# Tuning a helical minibinder against a bacterial alpha/beta hydrolase

The binder covered a mostly helical surface of its target, a bacterial alpha/beta hydrolase family protein. Phenylalanine, leucine, isoleucine and methionine side chains made up much of this patch, with charged and polar residues among them. The 72-residue binder met it with its third and fourth helices.

Target sequence: MRILNIHGYNGSPENSAYKALAKLGHEIISPAFDYENESPDNIMDRLSSIAEEKSPDIIVGTSLGGFYAAVLSAELDIPVITVNPFLMPFLTFPEHIKPLIALFGELSKIKSENVSCIVGSDDEVLGDHTFTKDLLDNQRFRIIDGGKHSGATIPLEEYFGEVIK

Starting binder sequence: MSLRELIEKFYEMSKGAPKPQGEILKQIKELLSQDDYDEDELLDLLEKLIKVTRNNHEFLKIIMELISEVRR

Predicted starting complex, target first:
Amino acid sequence: MRILNIHGYNGSPENSAYKALAKLGHEIISPAFDYENESPDNIMDRLSSIAEEKSPDIIVGTSLGGFYAAVLSAELDIPVITVNPFLMPFLTFPEHIKPLIALFGELSKIKSENVSCIVGSDDEVLGDHTFTKDLLDNQRFRIIDGGKHSGATIPLEEYFGEVIK
Amino acid sequence: MSLRELIEKFYEMSKGAPKPQGEILKQIKELLSQDDYDEDELLDLLEKLIKVTRNNHEFLKIIMELISEVRR
């Protein structure tokens, strides 16, 4: 599979999701983002350009990258896997609040058949993911008891092997 | 949900709302009643609403649907 991987705030392109996908033998496109210095619209433009050029089969996003992955999936009708997604980034990034609110609206277009989501019950950064479950719940939604925000605490290789066909 | 249905749902939610939330909801309803309202002004009002409702999931879901409908 060709996979577009989107890292989180202060993360790297070779994050835990990247490593798990590489172990499974997937082709990974993992752009680097500077979330402090790139506007949300520029991030979406870059992602849309990559999707047009590379034609990924699946989008994978972690934390803040999970927000952008979900928005891109909603816009392009591409399967998405989110890991501890931060679906309300406007609550934390006041310098980008209006463009983030606008992108948040695009999440209403996401198709449940396209979504796989895995979260940690003990996520010390985002909490218990109650809103995430309310929005993204389906048969593939998974809560890892004792899992934390770090992808290293989430059984990503197993989960990706299960949901990527 | 149609825009008219969303306005009605905002109105129902405003009936018991504290004064800061109620005033913002009134301004949103007045703005959406215009034929060619300014989207940037709507986003300003939604920012204010989010700040006073915090993590109210029902408001957040309706805000998400409202933005999608007006950008349709």
């Amino acid at each position: 599979m060709r996979i577009l991987n989107i890292h989180g705030y202060n993360g790297s392109p070779e994050n835990s999701a990247y490593k798990a996908l590489a172990k499974l033998g997937h082709e990974i496109i993992s752009p680097a983002f500077d979330y402090e210095n790139e506007s949300p619209d520029n991030i979406m433009d870059r992602l849309s350009s990559i999707a047009e050029e590379k034609s990924p089969d699946i989008i994978v996003g972690t934390s803040l990258g999970g927000f952008y992955a979900a928005v891109l999936s909603a816009e392009l009708d591409i399967p998405v896997i989110t890991v501890n997604p931060f679906l309300m980034p406007f609550l934390t990034f006041p310098e980008h609040i209006k463009p983030l609110i606008a992108l948040f609206g695009e999440l209403s277009k996401i198709k449940s058949e396209n979504v796989s989501c895995i979260v940690g019950s003990d996520d010390e950064v985002l909490g218990d993911h109650t809103f995430t479950k309310d929005l993204l719940d389906n048969q593939r939604f998974r809560i890892i008891d004792g899992g934390k925000h770090s992808g290293a605490t989430i059984p990503l290789e197993e989960y990706f092997g299960e949901v990527i066909k | 949900m149609s825009l008219r249905e969303l306005i009605e749902k905002f109105y129902e939610m405003s009936k018991g709302a504290p004064k800061p939330q109620g005033e913002i909801l009134k301004q949103i309803k007045e703005l959406l009643s215009q034929d060619d309202y300014d989207e940037d002004e709507l986003l300003d009002l939604l920012e204010k609403l989010i700040k006073v409702t915090r993590n109210n999931h029902e408001f957040l879901k309706i805000i998400m649907e409202l933005i999608s409908e007006v950008r349709r």

All structures and binding effects described here came from computational prediction, and none was measured in a laboratory. Each trial replaced binder residues in the best design so far, initially the starting one.

## Trial 1

The binder received alanine in place of Leu43, proline in place of Asn55 and leucine in place of Ser68. Leu43 had rested against target Lys98, loop residue Asn55 had grazed target Leu91, and Ser68 had hydrogen-bonded to target Ser108.

The variant showed greatly reduced predicted binding and could not be placed reliably. Lost packing, a stiffened loop or the missing hydroxyl could each have contributed.

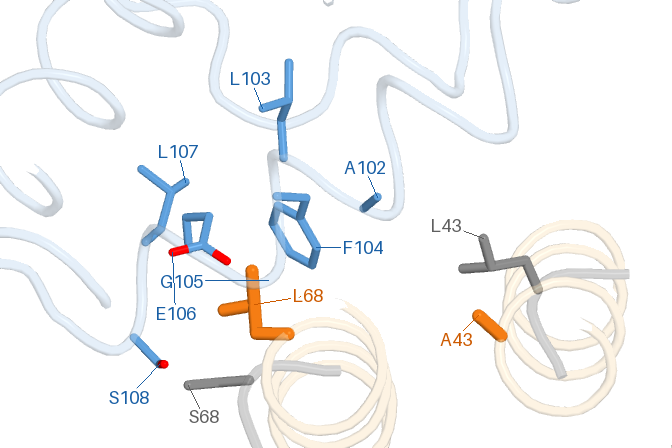
Leucine in place of Ser68 and alanine in place of Leu43, overlaid on the earlier pose near target Ala102 to Ser108, with old side chains gray, new ones orange and target residues blue. The close-ups each come from a single predicted structure, whose polar contacts are dashed; the discussion ignores those that don't recur across predictions.

## Trial 2

Glutamate went in place of Arg71, which lightly touched target Ala102 and Glu106 from the fourth helix.

The takeaway was that predicted binding deteriorated sharply, leaving no dependable pose. The charge reversal probably set up repulsion with target Glu106.

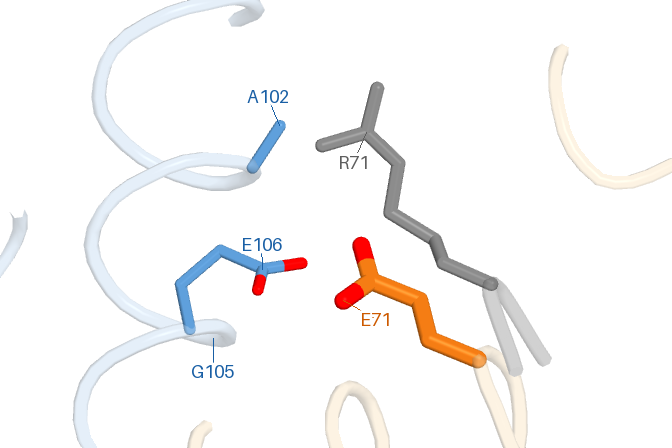
Glutamate in place of Arg71, with target Ala102, Gly105 and Glu106.

## Trial 3

This trial put lysine in place of Ile50 and alanine in place of Leu60. Ile50 had contacted target Phe90 and Ile101, and Leu60 target Met88, Phe90 and Phe131.

Relative to the best design so far, the pair seemed to strongly disfavor the modelled complex, whose arrangement became uncertain. Either a charge or a cavity could have spoiled this nonpolar cluster.

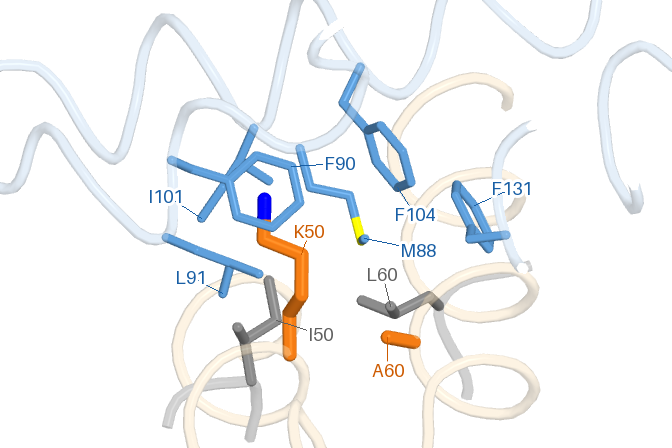
Lysine in place of Ile50 and alanine in place of Leu60, overlaid on the earlier pose near target Met88, Phe90, Ile101 and Phe131.

## Trial 4

Aspartate went in place of Glu47, arginine in place of Lys61 and tyrosine in place of Ser68. Glu47 had leaned on target Ile97, Lys61 had skimmed target Phe131 and Asp134, and Ser68 had its hydrogen bond to target Ser108.

Predicted binding trailed that of the best design so far, and no trustworthy pose emerged. Tyrosine may have been too bulky at position 68, though its effect was not isolated.

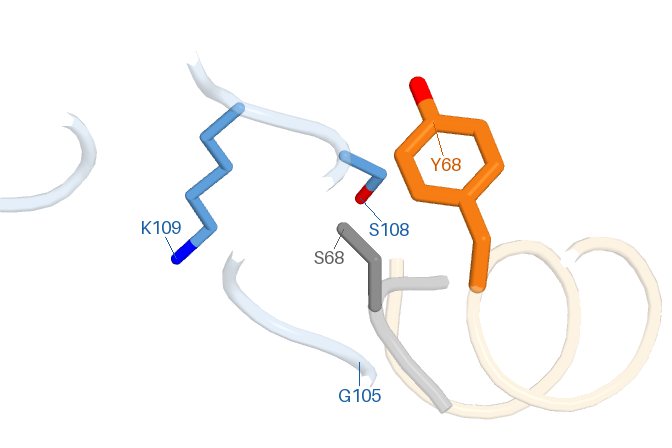
Tyrosine in place of Ser68, with target Gly105, Ser108 and Lys109.

## Trial 5

Histidine went in place of Met64, which nestled among target Phe104, Gly105, Leu107, Ser108 and Leu135.

The variant showed much weaker predicted binding, with no settled position on the target. A rigid, polar ring probably filled this largely nonpolar hollow less well than flexible methionine.

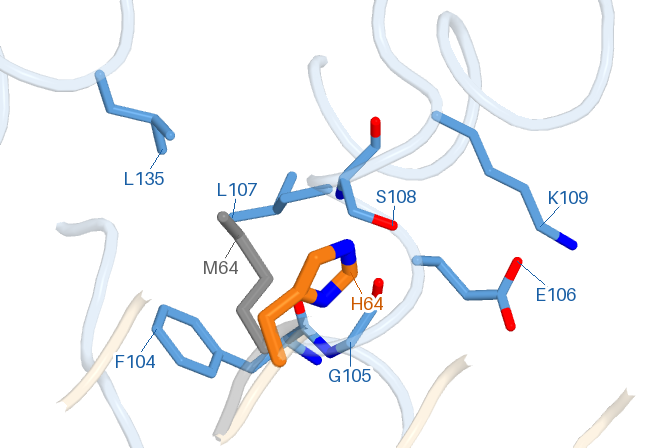
Histidine in place of Met64, overlaid on the earlier pose near target Phe104, Leu107, Ser108 and Leu135.

## Trial 6

The binder received serine in place of Asp40, a salt-bridge partner of target Lys98, and aspartate in place of Glu47, which lay against target Ile97.

Here predicted binding held about steady, and neither replacement was kept. Ser40 hydrogen-bonded to target Lys98, while Asp47 contacted target Ile97 and Ile101. The hydrogen bond may have partly substituted for the salt bridge.

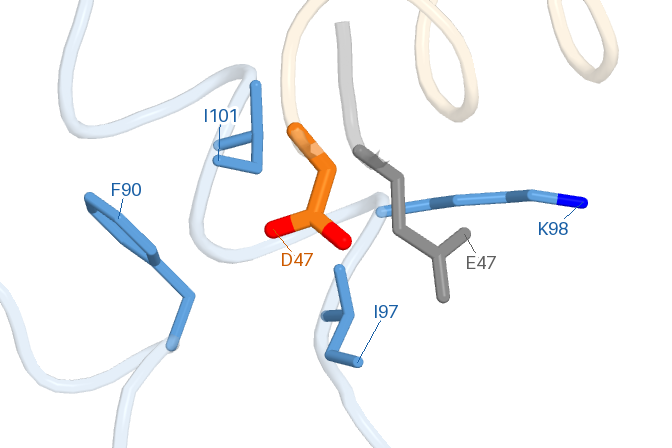
Aspartate in place of Glu47, with target Phe90, Ile97, Lys98 and Ile101.

## Trial 7

Isoleucine went in place of Asp44, serine in place of Asn55 and leucine in place of Arg71. Asp44 had formed a salt bridge with target Lys98. Asn55 had brushed target Leu91, and Arg71 target Ala102 and Glu106.

The set seemed to strongly disfavor complex formation in the prediction, and the pose was unreliable. Removing two charges that complemented the target was a plausible cause.

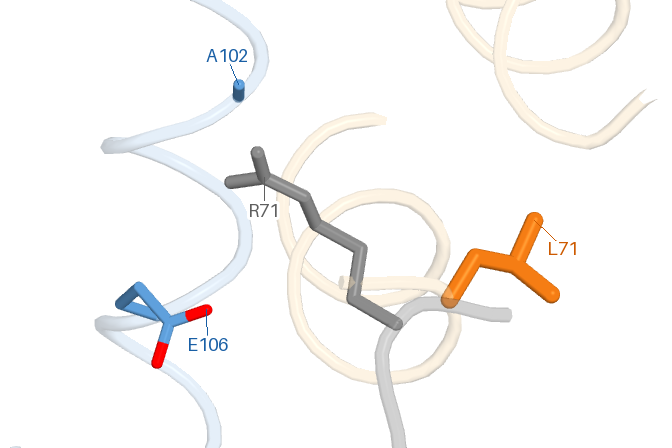
Leucine in place of Arg71, overlaid on the earlier pose near target Ala102 and Glu106.

## Trial 8

This trial put valine in place of Leu60, methionine in place of Ile67 and leucine in place of Arg71. Leu60 had met target Met88, Phe90 and Phe131; Ile67 had covered target Ile101, Ala102 and Gly105; Arg71 had grazed target Ala102 and Glu106.

Predicted binding fell far behind that of the best design so far, without a credible pose. Shorter reach at position 60 or the lost charge at 71 might explain this, but neither was tested alone.

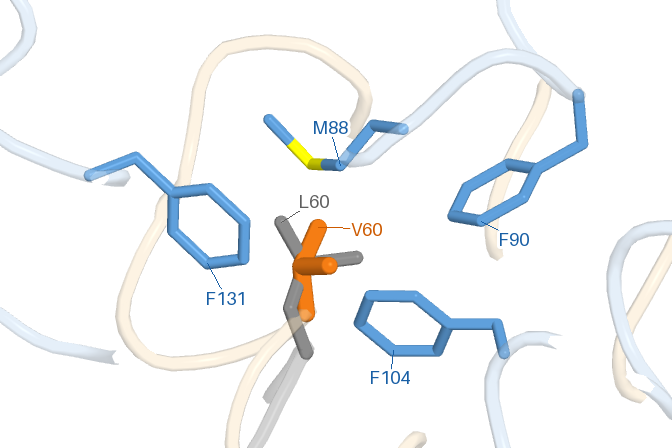
Valine in place of Leu60, with target Met88, Phe90, Phe104 and Phe131.

## Trial 9

Phenylalanine went in place of Leu43, which touched target Lys98, and valine in place of Ile50, which touched target Phe90 and Ile101.

The variant showed essentially unchanged predicted binding and was not kept. Phe43 shifted to target Ile101 and Ala102, Val50 retained isoleucine's partners, and binder Asp40 lost its salt bridge to target Lys98. Gains and losses may have cancelled.

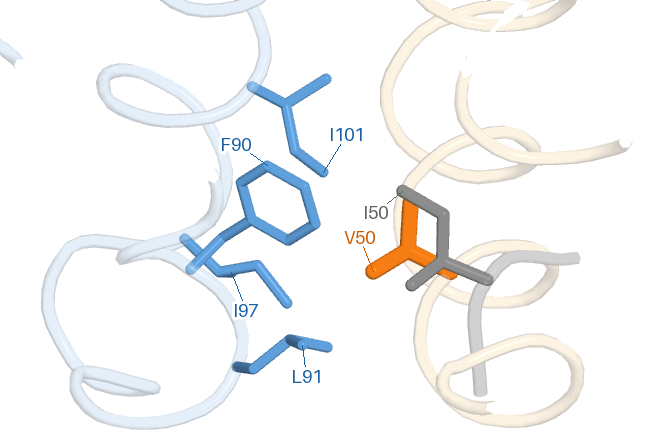
Valine in place of Ile50, with target Phe90, Leu91, Ile97 and Ile101.

## Trial 10

The binder received valine in place of Leu43, beside target Lys98, and glutamate in place of Ile67, which lay over target Ile101, Ala102 and Gly105.

The takeaway was a steep drop in predicted binding, with the binder's placement unresolved. Burying a carboxylate against nonpolar surface was probably costly, although the smaller Val43 could also have mattered.

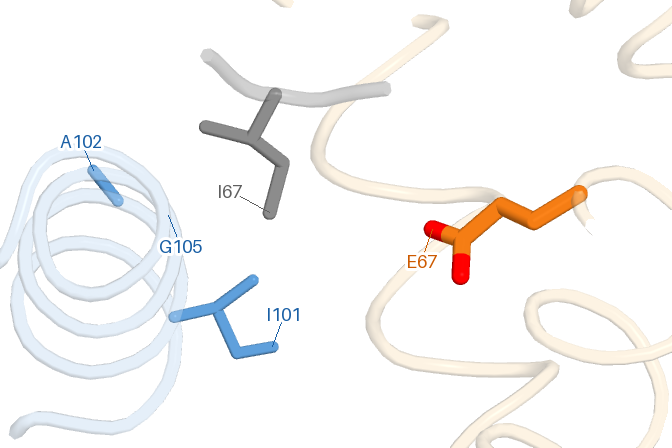
Glutamate in place of Ile67, overlaid on the earlier pose near target Ile101, Ala102 and Gly105.

## Trial 11

Phenylalanine went in place of Leu25, a second-helix residue without steady target contact, and tyrosine in place of Leu43, which rested on target Lys98.

The pair seemed to favor the modelled complex, and this variant became the best design so far. Tyr43 spanned target Lys98, Ile101 and Ala102, while Phe25 stayed off the interface. Binder Glu39 gained a salt bridge to target Lys98 as Asp44 lost its own, and binder Ser68 lost its hydrogen bond. The broad tyrosine ring offered a plausible explanation, but an indirect effect of Phe25 could not be excluded.

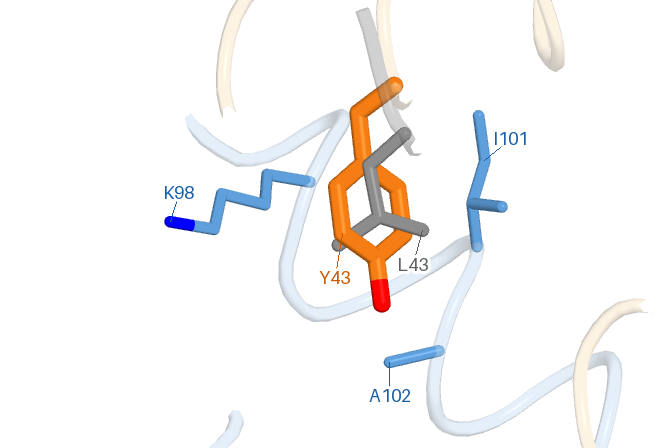
Tyrosine in place of Leu43, with target Lys98, Ile101 and Ala102.

## Trial 12

Phenylalanine went in place of Glu47, which by then contacted target Ile97 and Ile101.

Predicted binding surpassed that of the best design so far, and Phe47 was carried forward. The ring kept both isoleucine contacts and reached target Phe90. A large aromatic group probably suited this oily surface better than a carboxylate.

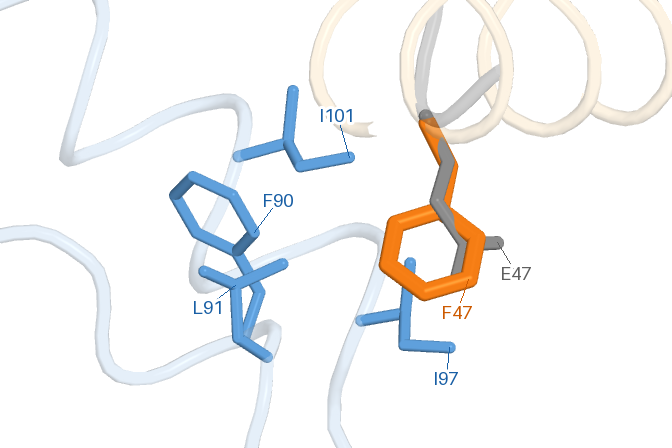
Phenylalanine in place of Glu47, with target Phe90, Leu91, Ile97 and Ile101.

## Trial 13

Glycine went in place of Phe47, the ring lying against target Phe90, Ile97 and Ile101.

The variant showed greatly reduced predicted binding. Gly47 only skimmed the two isoleucines. Removing the side chain likely left a gap, and glycine may also have loosened the third helix.

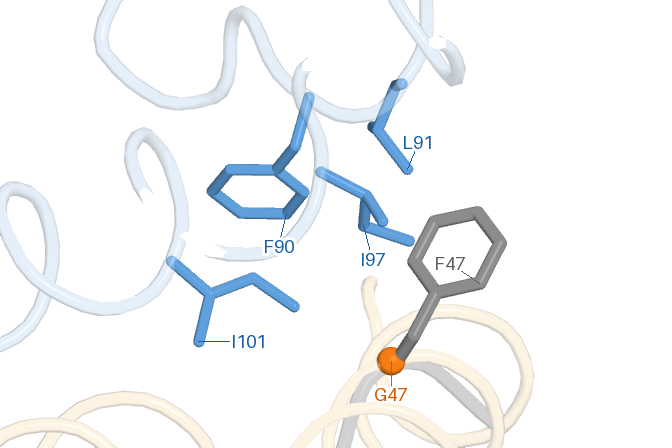
Glycine in place of Phe47, with target Phe90, Leu91, Ile97 and Ile101.

## Trial 14

This trial put isoleucine in place of Phe47, glutamine in place of Met64 and isoleucine in place of Glu65. Phe47 had contacted target Phe90, Ile97 and Ile101; Met64, target Phe104, Leu107, Ser108 and Leu135; and Glu65, faintly, target Ser108.

Here predicted binding deteriorated markedly. Ile47 missed target Phe90, and Ile65 made no lasting contact. Gln64 hydrogen-bonded to the backbone of target Phe104 but lost target Leu135. The new bond apparently could not offset the thinner nonpolar packing.

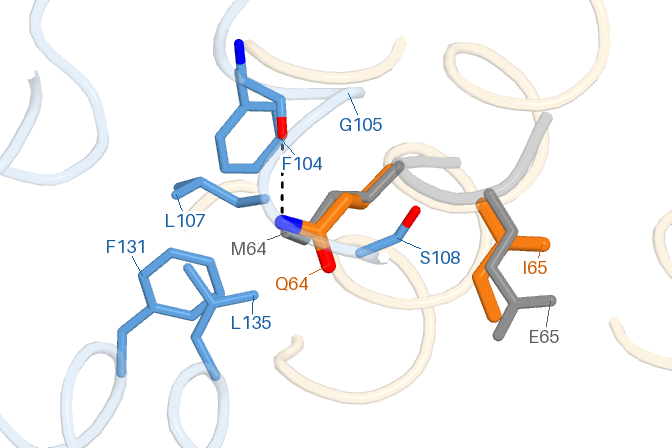
Glutamine in place of Met64 and isoleucine in place of Glu65, with target Phe104, Leu107, Ser108 and Leu135.

## Trial 15

Arginine went in place of Lys61, by then hydrogen-bonded to the backbone of target Asp134, and tyrosine in place of Glu65, which grazed target Ser108.

The pair seemed to disfavor complex formation in the prediction. Arg61 kept the backbone bond and added a salt bridge to target Asp134, and Tyr65 leaned on target Ser108. However, binder His57 lost its hydrogen bond to target Asp134, and binder Ile50 lost target Ile101. The larger side chains may have disturbed the surrounding fit.

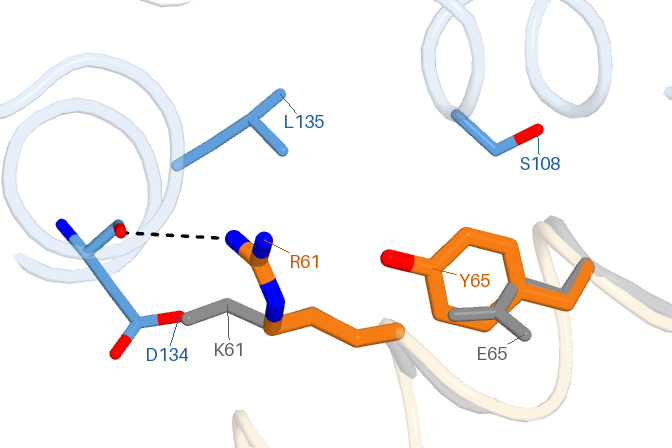
Arginine in place of Lys61 and tyrosine in place of Glu65, with target Ser108, Asp134 and Leu135.

## Trial 16

Methionine went in place of Asp44, which no longer had a steady target contact.

Predicted binding resembled that of the best design so far, so Asp44 stayed. Met44 reached target Ile97, and binder Phe47 and Lys51 picked up target Leu91. These contacts may have been too peripheral to matter.

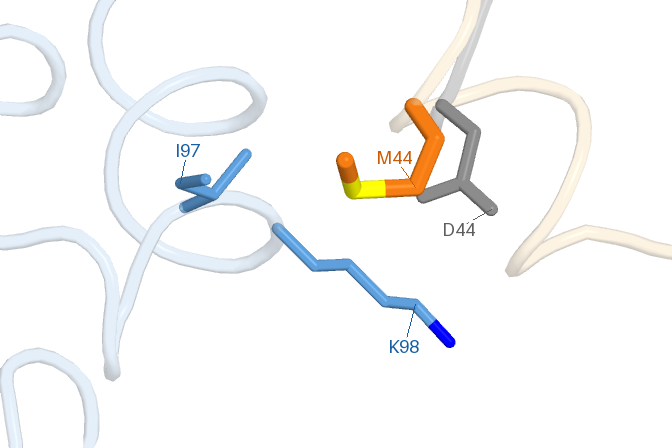
Methionine in place of Asp44, with target Ile97 and Lys98.

## Trial 17

Histidine went in place of Tyr43, which spanned target Lys98, Ile101 and Ala102.

The variant showed far weaker predicted binding. His43 no longer reached target Ala102, binder Ile50 lost target Ile101, and binder Arg71 lost a salt bridge it had formed with target Glu106. The smaller, more polar ring probably supported this part of the interface less well.

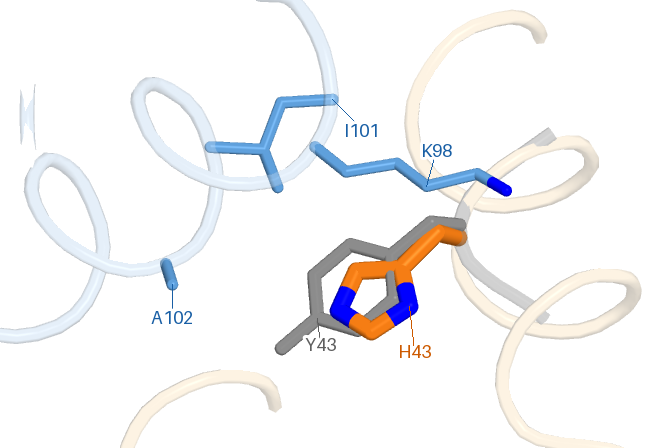
Histidine in place of Tyr43, with target Lys98, Ile101 and Ala102.

## Trial 18

The binder received asparagine in place of Phe59, valine in place of Ile67 and alanine in place of Ser68. Phe59 had no steady target contact, Ile67 covered target Ile101, Ala102 and Gly105, and Ser68 brushed target Gly105, Glu106, Ser108 and Lys109.

The takeaway was that predicted binding improved, and all three replacements were carried forward. Asn59 remained off the interface, Val67 kept isoleucine's partners, and Ala68 lightly touched target Gly105 and Ser108. Binder Lys61 gained a salt bridge to target Asp134. Smaller side chains may have seated the fourth helix better, though no single replacement could be credited.

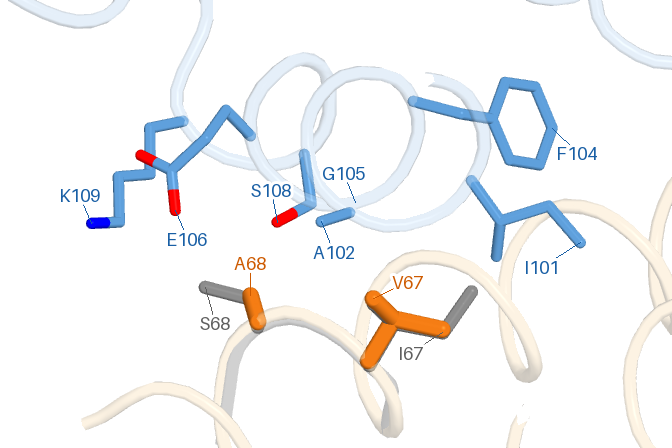
Valine in place of Ile67 and alanine in place of Ser68, with target Ile101, Ala102, Gly105 and Ser108.

## Trial 19

Lysine went in place of Arg4, glutamine in place of Arg54 and glutamate in place of Arg71. First-helix Arg4 had no steady target contact, and loop residue Arg54 grazed target Leu91. Arg71 hydrogen-bonded to the backbone of target Ala102 and formed a salt bridge with target Glu106.

The set seemed to disfavor the modelled complex. Lys4 stayed off the interface, and Gln54 skimmed target Met88 and Leu91. Glu71 still touched target Ala102 but lost both polar interactions, the likeliest cause given trial 2.

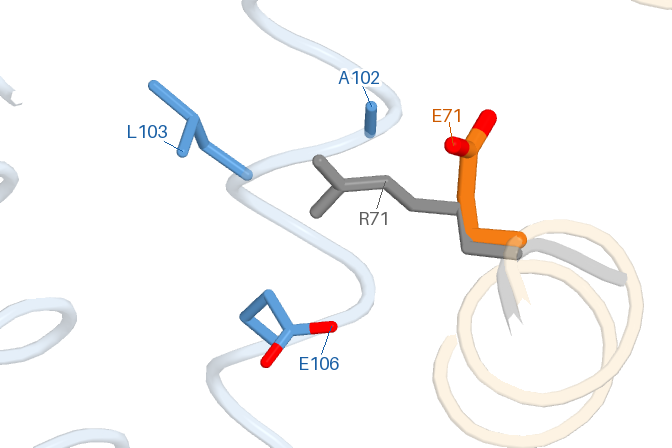
Glutamate in place of Arg71, with target Ala102, Leu103 and Glu106.

## The resulting design

The best design overall came from trial 18 and carried Phe25, Tyr43, Phe47, Asn59, Val67 and Ala68. Its predicted binding was far better than the starting design's, and its interface was modelled with confidence.

Final binder sequence: MSLRELIEKFYEMSKGAPKPQGEIFKQIKELLSQDDYDEDELYDLLFKLIKVTRNNHENLKIIMELVAEVRR

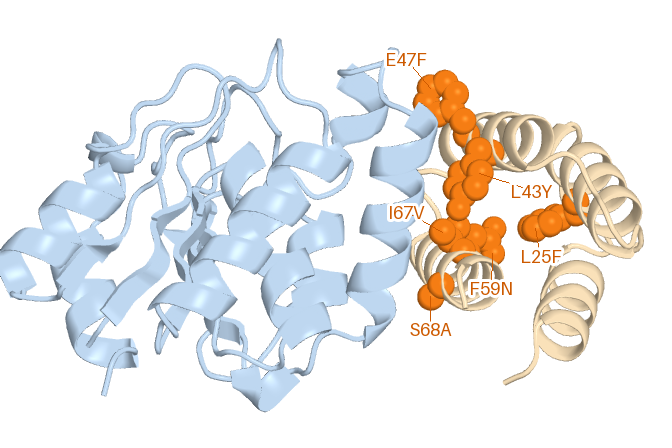
The final complex, with the target pale blue, the binder pale orange and side chains that differ from the start as orange spheres.

## What this target wants from a binder

On the third helix, the predictions favored large aromatic side chains: Tyr43 across target Lys98, Ile101 and Ala102, and Phe47 against target Phe90, Ile97 and Ile101. Nonpolar Ile50 continued that surface. On the fourth helix, they favored Leu60 against target Met88 and Phe131, flexible Met64 between target Phe104, Leu107 and Leu135, and compact Val67 and Ala68 near target Gly105.

Around this core, the preferred design paired Glu39 and Asp40 with target Lys98, His57 and Lys61 with target Asp134, and Arg71 with target Glu106.

The clearest things to avoid, each predicted to be costly on its own, were histidine at 43 or 64, glycine at 47 and glutamate at 71. Combined replacements also argued, less firmly, against charges at 50 or 67, shorter side chains at 60 and bulk at 68. Extra contacts at the rim did not by themselves improve predicted binding.